Engineer: The target is galactose-binding lectin l-1 from eels: MDFVEVKNLIMKSGMELKVNGVFNANPERFSINVGHSTEEIAVHVDVRFSYLSDKRQLIINHKTGDAWQEEQRDARFPFTAGQAFQVSVVFNFDTFDIYLPDGQVAHFTNHLGAQEYKYIFFVGDATVKNISVNVADKPTKR

The starting antibody Fv is: VH: QVQLVQSGAEVKKPGASVKVSCKAFGYTSTSYHMHWVRQAPGQGLEWVGWISDDGDKTNYAQKFQGRVTMTRDTSISTAYMELSRLRSDDTAVYYCARDNGIFFYLDIWGQGTMVTVSS VL: DIQMTQSPSSVSASVGDRVTIACRASESVNRFLNWYQQRPGKAPQLLIYAGTYLKSGVPSRFSGSGSGTDFTLTINSLQPEDFATYYCQQVYRNSLTFGGGTKLEIK

Predicted starting complex, target first:
């Protein structure tokens, strides 16, 4: 289980966070987080192989006021233990678009409402190999 | 204000069972794991186990496997821990505590329930 | 299983002192180590999470350091309300383990 922080990378509207990693052989969960801090999270993308009552479940949420908010559950789970993956998070001021390894997209509202986010972190059972934040070359919604 | 309120102190004889309740206030309990941690008089903290947010999954410390049952009634935001075949060394304060997910820290604790097992 | 060794088991200090408490894991826990304060007759309260992060509302005289196997909790300028027992805690395979505790007594 690993904790990786990225400081000094800014997510503004129209930017894409691209994450390349490799899941551990027997992973329980791995999350990609964009926000202001470990306790103020605009988008939490949680890949649950086996965590809480969940098995092979994608969870998207946000955290504010020291509390998790309403979970968005996605039945699509294009993730494989022990294998490489790529996930992209595209920030469009009103929404986050999460591009899954199979090319499908999950949508999540920017509930915190900020125009930029300066804190990115990863927690769980994967090794993050490469990250980049660039102007998105994927379609943006606004 | 967010808080966990536990049931009152219990006095039991060896061989009996005890069931402790933990009611959550000020947040939606369906988004959090509930842990139980005990502390014998003058001793350190000992993790007993956790129950999942919907009550479908439990994980017990090996020491308690076969004697502890954790349940949850999400409609009244209440978690329960039942310990059977009580022994004198089960005398302890039993705490419920909320798991805040990412870092496995327990951020909100109940006030504790004293369970006394005396012969 | 991961074993936690906490030292010292007790310490006496004066108001204004700097106190350091150590926690050692038998295997690397990365940064997944948390610190709690327990005042007499009270439930534990979270102080530090992920080795180094101060929980909201905790005074800045508390700090955590370390990663891997060796962690410390430091209290700068000890106050009368800091006399308590301190516990480290980690997770292994979704199971929690606490250190044995360090009782801090104020002279």
């Amino acid at each position: 289980m690993d904790f990786v922080e990225v400081k000094n990378l800014i997510m503004k509207s129209g930017m894409e966070l691209k994450v390349n990693g490799v899941f551990n052989a027997n992973p329980e969960r791995f999350s990609i987080n964009v926000g202001h801090s470990t306790e103020e999270i605009a988008v939490h993308v949680d890949v649950r192989f086996s965590y809480l009552s969940d098995k092979r479940q994608l969870i998207i949420n946000h955290k504010t006021g020291d509390a998790w908010q309403e979970e968005q559950r996605d039945a699509r789970f294009p993730f494989t233990a022990g294998q490489a993956f790529q996930v992209s998070v595209v920030f469009n001021f009103d929404t986050f678009d999460i591009y899954l390894p199979d090319g499908q997209v999950a949508h999540f509202t920017n509930h915190l409402g900020a125009q930029e986010y300066k804190y990115i972190f990863f927690v769980g059972d994967a090794t993050v190999k490469n990250i980049s934040v660039n102007v998105a070359d994927k379609p943006t919604k606004r | 204000q967010v808080q966990l309120v536990q049931s009152g102190a219990e006095v039991k004889k060896p061989g009996a069972s005890v069931k402790v309740s933990c009611k959550a206030f000020g947040y939606t309990s369906t988004s959090y794991h509930m842990h139980w941690v005990r502390q014998a008089p003058g001793q350190g903290l000992e993790w007993v186990g956790w129950i999942s947010d919907d009550g479908d999954k439990t994980n017990y410390a090996q020491k308690f496997q076969g004697r502890v049952t954790m349940t949850r009634d999400t409609s009244i935001s209440t978690a329960y821990m039942e310990l059977s075949r009580l022994r004198s060394d089960d005398t302890a304060v039993y705490y419920c505590a909320r798991d805040n997910g990412i870092f496995f820290y327990l951020d909100i604790w109940g006030q504790g329930t004293m369970v006394t097992v005396s012969s | 299983d991961i074993q936690m060794t906490q030292s010292p088991s007790s310490v006496s200090a004066s108001v204004g002192d700097r106190v350091t408490i150590a926690c050692r894991a038998s295997e690397s826990v990365n940064r997944f180590l948390n610190w709690y304060q327990q005042r007499p007759g009270k439930a534990p309260q979270l102080l530090i999470y992920a080795g180094t992060y101060l929980k909201s509302g905790v005074p800045s005289r508390f700090s955590g350091s370390g990663s891997g196997t060796d962690f410390t909790l430091t209290i700068n300028s000890l106050q009368p309300e800091d006399f308590a027992t301190y516990y480290c805690q980690q997770v292994y395979r979704n199971s929690l383990t606490f250190g044995g505790g360090t009782k801090l007594e104020i002279k």

Where do they meet?

Analyst: The heavy chain (HC) reaches lectin His44, Tyr51, Trp68 and Val123, while the light chain (LC) covers the lectin's N-terminus and Glu39. Numbering is sequential along each chain, and residues without HC or LC are the lectin's. Structures and binding changes alike are computed from each variant's predicted interface, not measured.

Engineer: The first design swaps HC tyrosine 32 to methionine, HC aspartate 53 to histidine, HC asparagine 100 to leucine and LC asparagine 30 to glutamate. The originals hydrogen-bond to Trp68, Ser53, Lys63 and Asp2, respectively. True or false: this costs binding.

Analyst: True, predicted binding falls sharply. No reliable pose emerges, so lost hydrogen bonds are only a plausible cause.

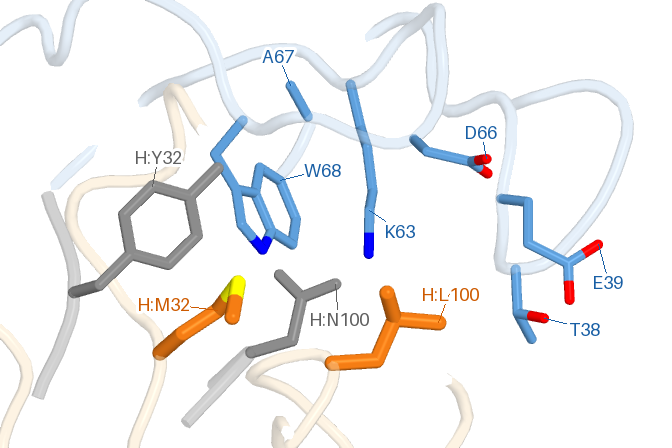
HC asparagine 100 to leucine and HC tyrosine 32 to methionine, old side chains gray and new orange, with lectin Lys63 and Trp68 in blue. In every panel, a dashed line is a polar contact in that particular model; some don't hold up in repeat predictions, and the text doesn't count them.

Engineer: Next come HC histidine 33 to tryptophan, HC lysine 57 to asparagine, LC valine 91 to tryptophan and LC asparagine 94 to alanine. In order, these contact Leu52, bond to Ser50, graze Met1 and bond to Glu28. Harmful or helpful?

Analyst: Very harmful, the prediction suggests. The tryptophans may crowd the interface, but the pose is too uncertain to tell.

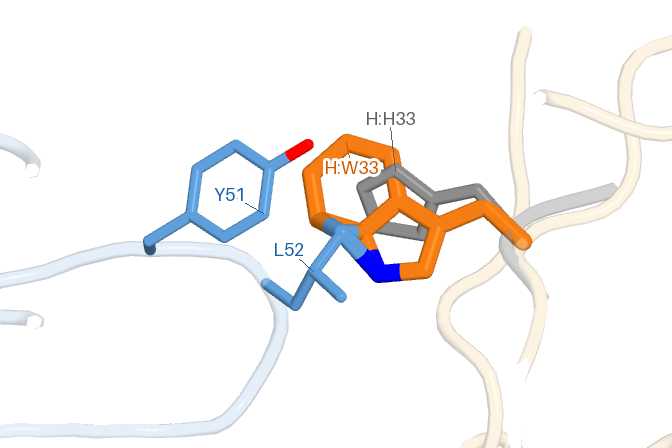
HC histidine 33 to tryptophan, beside Tyr51 and Leu52.

Engineer: Can I order HC tyrosine 32 to threonine and LC phenylalanine 32 to serine without losing binding? One ring rests on Trp68, the other on Met1, Asp2, Phe3 and Val123.

Analyst: No, predicted binding drops. The replacements merely brush Leu52 and Met1, and LC Arg31 loses its Glu5 salt bridge. They probably cannot replace the aromatic packing.

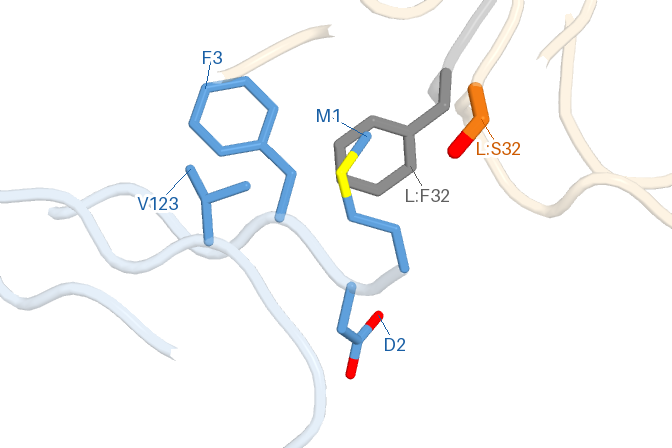
LC phenylalanine 32 to serine, beside Met1 and Phe3.

Engineer: Take HC asparagine 100 to glutamine, HC isoleucine 102 to leucine, LC tyrosine 49 to leucine and LC lysine 55 to phenylalanine. Their present partners include Lys63, Trp68, Glu39 and Asp66, respectively. True or false: binding suffers.

Analyst: True, a large loss is predicted. Without a dependable structure, no single swap can be blamed.

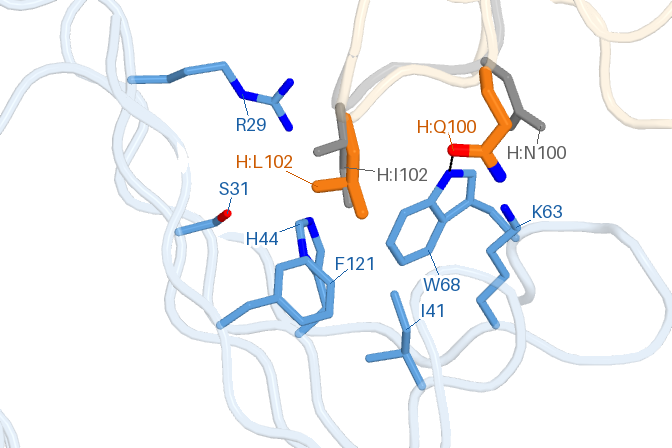
HC isoleucine 102 to leucine and HC asparagine 100 to glutamine, near Lys63 and Trp68.

Engineer: Is HC serine 52 to histidine with HC tyrosine 105 to leucine harmful or helpful? The serine lies against Leu52, and the tyrosine skims Lys63.

Analyst: Very harmful in the model, with no settled pose. Histidine may be too bulky beside Leu52.

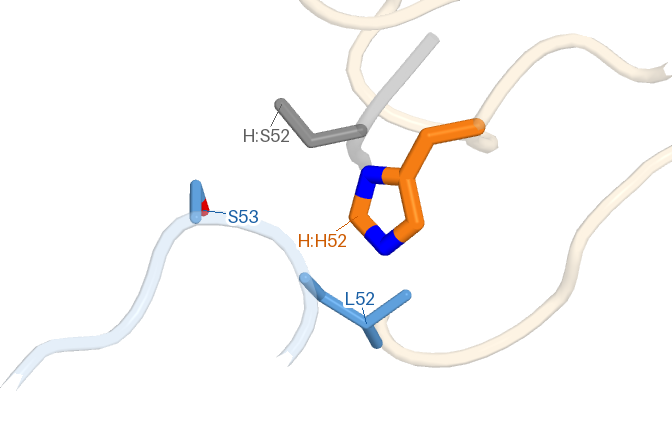
HC serine 52 to histidine, beside Leu52 and Ser53.

Engineer: Can I safely order HC phenylalanine 103 to asparagine with LC arginine 93 to tyrosine? The phenylalanine meets Phe3, Thr38 and Val123; the arginine has no stable partner.

Analyst: No, expect much weaker binding. The placement is uncertain, but polar asparagine probably suits that largely hydrophobic patch poorly.

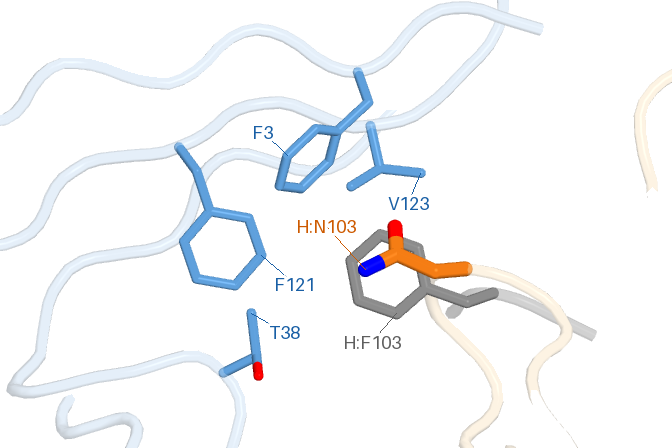
HC phenylalanine 103 to asparagine, near Phe3 and Val123.

Engineer: Consider HC glycine 101 to tyrosine and LC tyrosine 53 to histidine. The glycine's backbone bonds to Arg29 and Tyr51; the LC tyrosine touches Phe3 and bonds to Glu5 and Tyr119. True or false: binding is lost.

Analyst: False; it gains predicted binding and replaces the start as the current lead. HC Tyr101 keeps the backbone bonds, adds hydrogen bonds to His44 and Arg48, and nestles against Tyr51 and Trp68, probably filling space glycine leaves empty. LC His53 retains Phe3 and Glu5. Neither swap is tested alone.

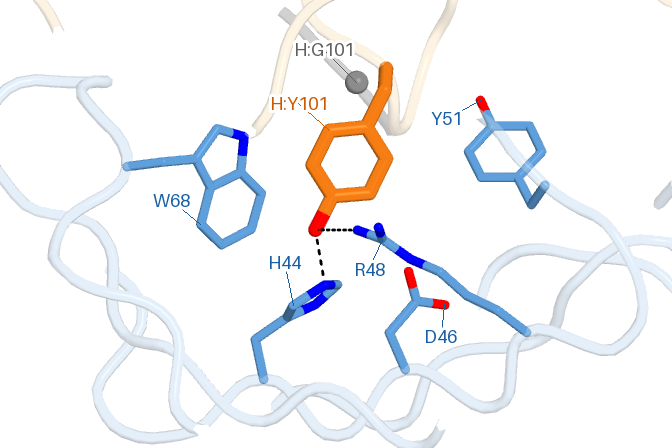
HC glycine 101 to tyrosine, among His44, Arg48, Tyr51 and Trp68.

Engineer: Now HC tyrosine 32 to asparagine, HC histidine 33 to phenylalanine, HC tyrosine 101 to phenylalanine and LC phenylalanine 32 to lysine. Their respective contacts include Trp68, Leu52, His44 and Phe3. Harmful or helpful?

Analyst: Strongly harmful, as computed. No trustworthy pose forms, though removing two rings and a bonding hydroxyl could explain the loss.

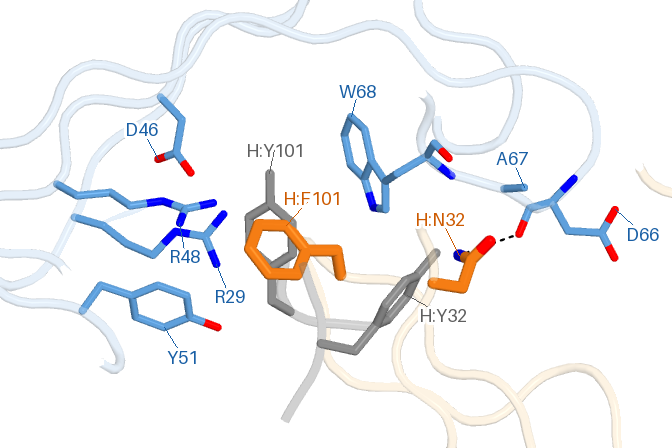
HC tyrosine 101 to phenylalanine and HC tyrosine 32 to asparagine, near Arg48 and Trp68.

Engineer: Can I order HC tyrosine 32 to phenylalanine, HC serine 52 to arginine, HC tyrosine 101 to phenylalanine and LC arginine 31 to lysine without worry? In turn, they bond to Trp68's backbone, graze Leu52, bond to His44 and Arg48, and pair with Glu5.

Analyst: No, modelled binding drops steeply. HC Arg52 bonds to Leu52's backbone, but HC Phe32 leaves Trp68, HC Phe101 loses the His44 and Arg48 bonds, and LC Lys31 lacks the salt bridge. Those polar links likely matter.

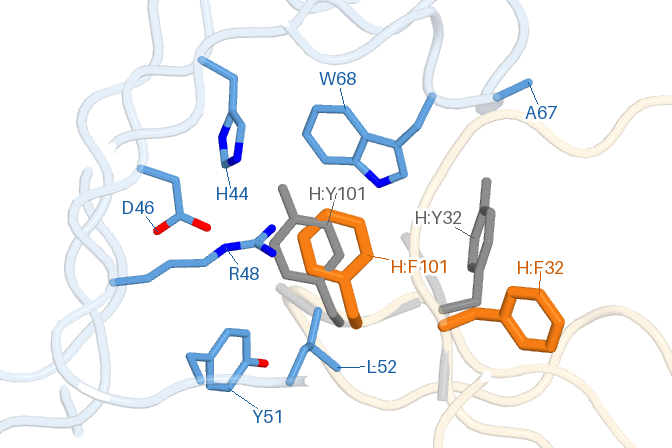
HC tyrosines 101 and 32 to phenylalanine, near His44, Arg48 and Trp68.

Engineer: Try HC serine 29 to tyrosine, HC isoleucine 102 to leucine, HC phenylalanine 103 to leucine and HC phenylalanine 104 to isoleucine. The serine has no lasting contact; the others touch His44 and Trp68, Phe3 and Val123, and Met1 and Tyr51. True or false: this sacrifices binding.

Analyst: False; predicted binding rises, making this the current lead. HC Leu102 adds Phe121, which HC Leu103 gives up while keeping Phe3, Thr38 and Val123. HC Ile104 makes only glancing contact, and HC Tyr29 nothing steady. The leucines may fit this hydrophobic surface better, but the contacts don't clearly explain the gain.

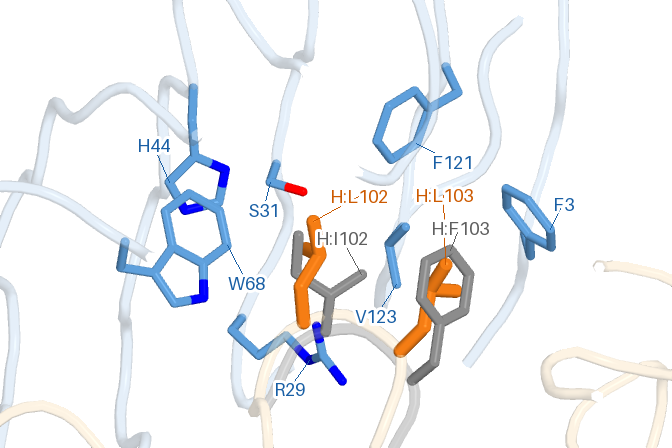
HC isoleucine 102 and HC phenylalanine 103 to leucine, near Phe3, Phe121 and Val123.

Engineer: Is LC phenylalanine 32 to tyrosine with LC serine 56 to isoleucine harmful or helpful? The ring covers Met1 through Phe3 and Val123; the serine bonds to Glu39.

Analyst: Very harmful, by prediction. LC Tyr32 bonds to Asp2's backbone but leaves Val123, and LC Ile56 contacts Glu39 without the side-chain bond. Each may bring unsuitable polarity to its spot.

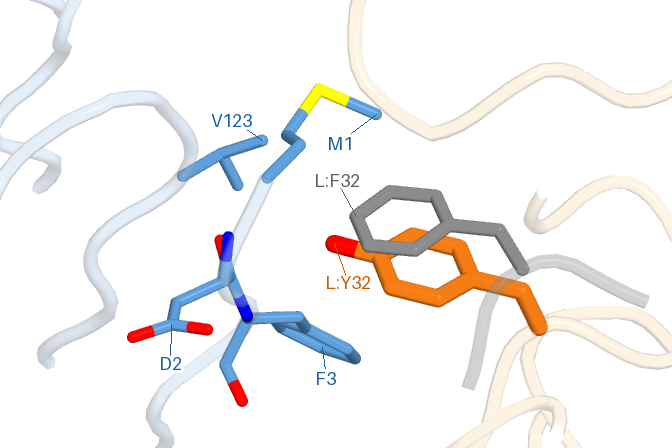
LC phenylalanine 32 to tyrosine, beside Asp2 and Val123.

Engineer: Can I order HC tyrosine 101 to phenylalanine and LC tyrosine 49 to serine and keep binding? The first bonds to His44 and Arg48, the second to Thr38 and Glu39.

Analyst: No, a large drop is expected. HC Phe101 still lies against Tyr51 and Trp68 but makes no hydrogen bonds, and LC Ser49 loses steady contact. Both positions may need a hydroxyl with tyrosine's reach.

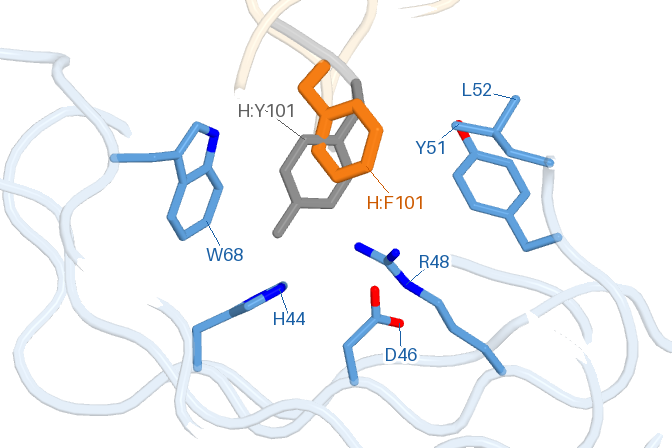
HC tyrosine 101 to phenylalanine, beside His44 and Arg48.

Engineer: Take HC tyrosine 32 to arginine and LC phenylalanine 32 to lysine, replacing the rings on Trp68 and the lectin's N-terminus. True or false: binding weakens.

Analyst: True, computed binding falls heavily. HC Arg32 only grazes Trp68, and LC Lys32 keeps just Asp2. Flexible, charged chains seem poor substitutes for flat rings here.

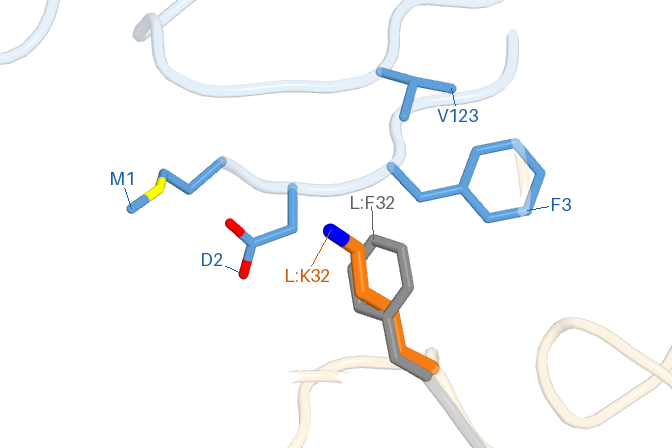
LC phenylalanine 32 to lysine, beside Asp2 and Phe3.

Engineer: Is HC asparagine 100 to aspartate with HC isoleucine 104 to leucine harmful or helpful? The asparagine bonds to Lys63, Trp68 and Asp66's backbone; the isoleucine brushes Met1, Arg29 and Tyr51.

Analyst: Helpful, the prediction says, so this becomes the current lead. HC Asp100 forms a salt bridge with Lys63, while HC Leu104 stays peripheral and HC Tyr101 loses its Arg48 bond. Charge pairing is a plausible reason, though the swaps aren't separated.

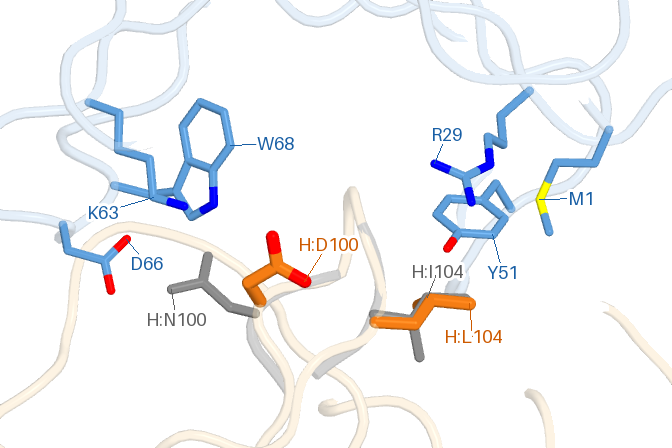
HC asparagine 100 to aspartate and HC isoleucine 104 to leucine, near Lys63 and Tyr51.

Engineer: Which design is best overall?

Analyst: That one, predicted to bind far better than the start. It carries HC Tyr29, HC Asp100, HC Tyr101, HC leucines 102 to 104 and LC His53: VH: QVQLVQSGAEVKKPGASVKVSCKAFGYTYTSYHMHWVRQAPGQGLEWVGWISDDGDKTNYAQKFQGRVTMTRDTSISTAYMELSRLRSDDTAVYYCARDDYLLLYLDIWGQGTMVTVSS VL: DIQMTQSPSSVSASVGDRVTIACRASESVNRFLNWYQQRPGKAPQLLIYAGTHLKSGVPSRFSGSGSGTDFTLTINSLQPEDFATYYCQQVYRNSLTFGGGTKLEIK

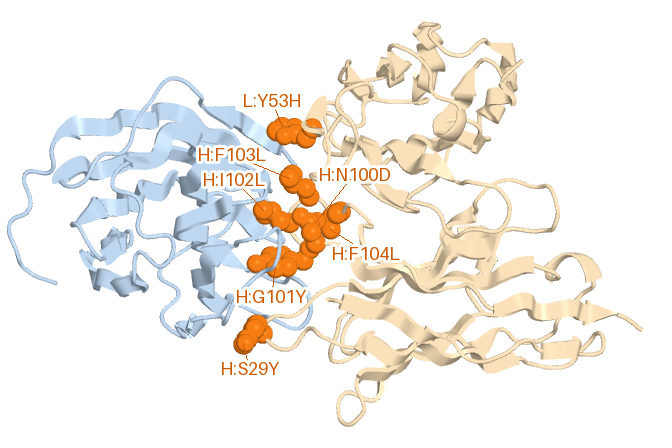
The final complex, with the lectin pale blue, the antibody pale orange and changed side chains as orange spheres.

Engineer: What does this target want from a binder?

Analyst: The predictions favor aspartate at HC 100 facing Lys63, tyrosine at HC 101 bonding to His44 beside Tyr51 and Trp68, and hydrophobic side chains such as leucine at HC 102 and 103 over Phe121, Val123 and Phe3. Around that core, they favor HC Tyr32 on Trp68, LC Phe32 on the lectin's N-terminus, LC Tyr49 and LC Ser56 bonding to Glu39, and LC Arg31 paired with Glu5.

They argue against shrinking or charging those rings, removing their bonding hydroxyls, making HC 103 polar or enlarging HC Ser52. Every design combines swaps, so each single-position preference remains an inference.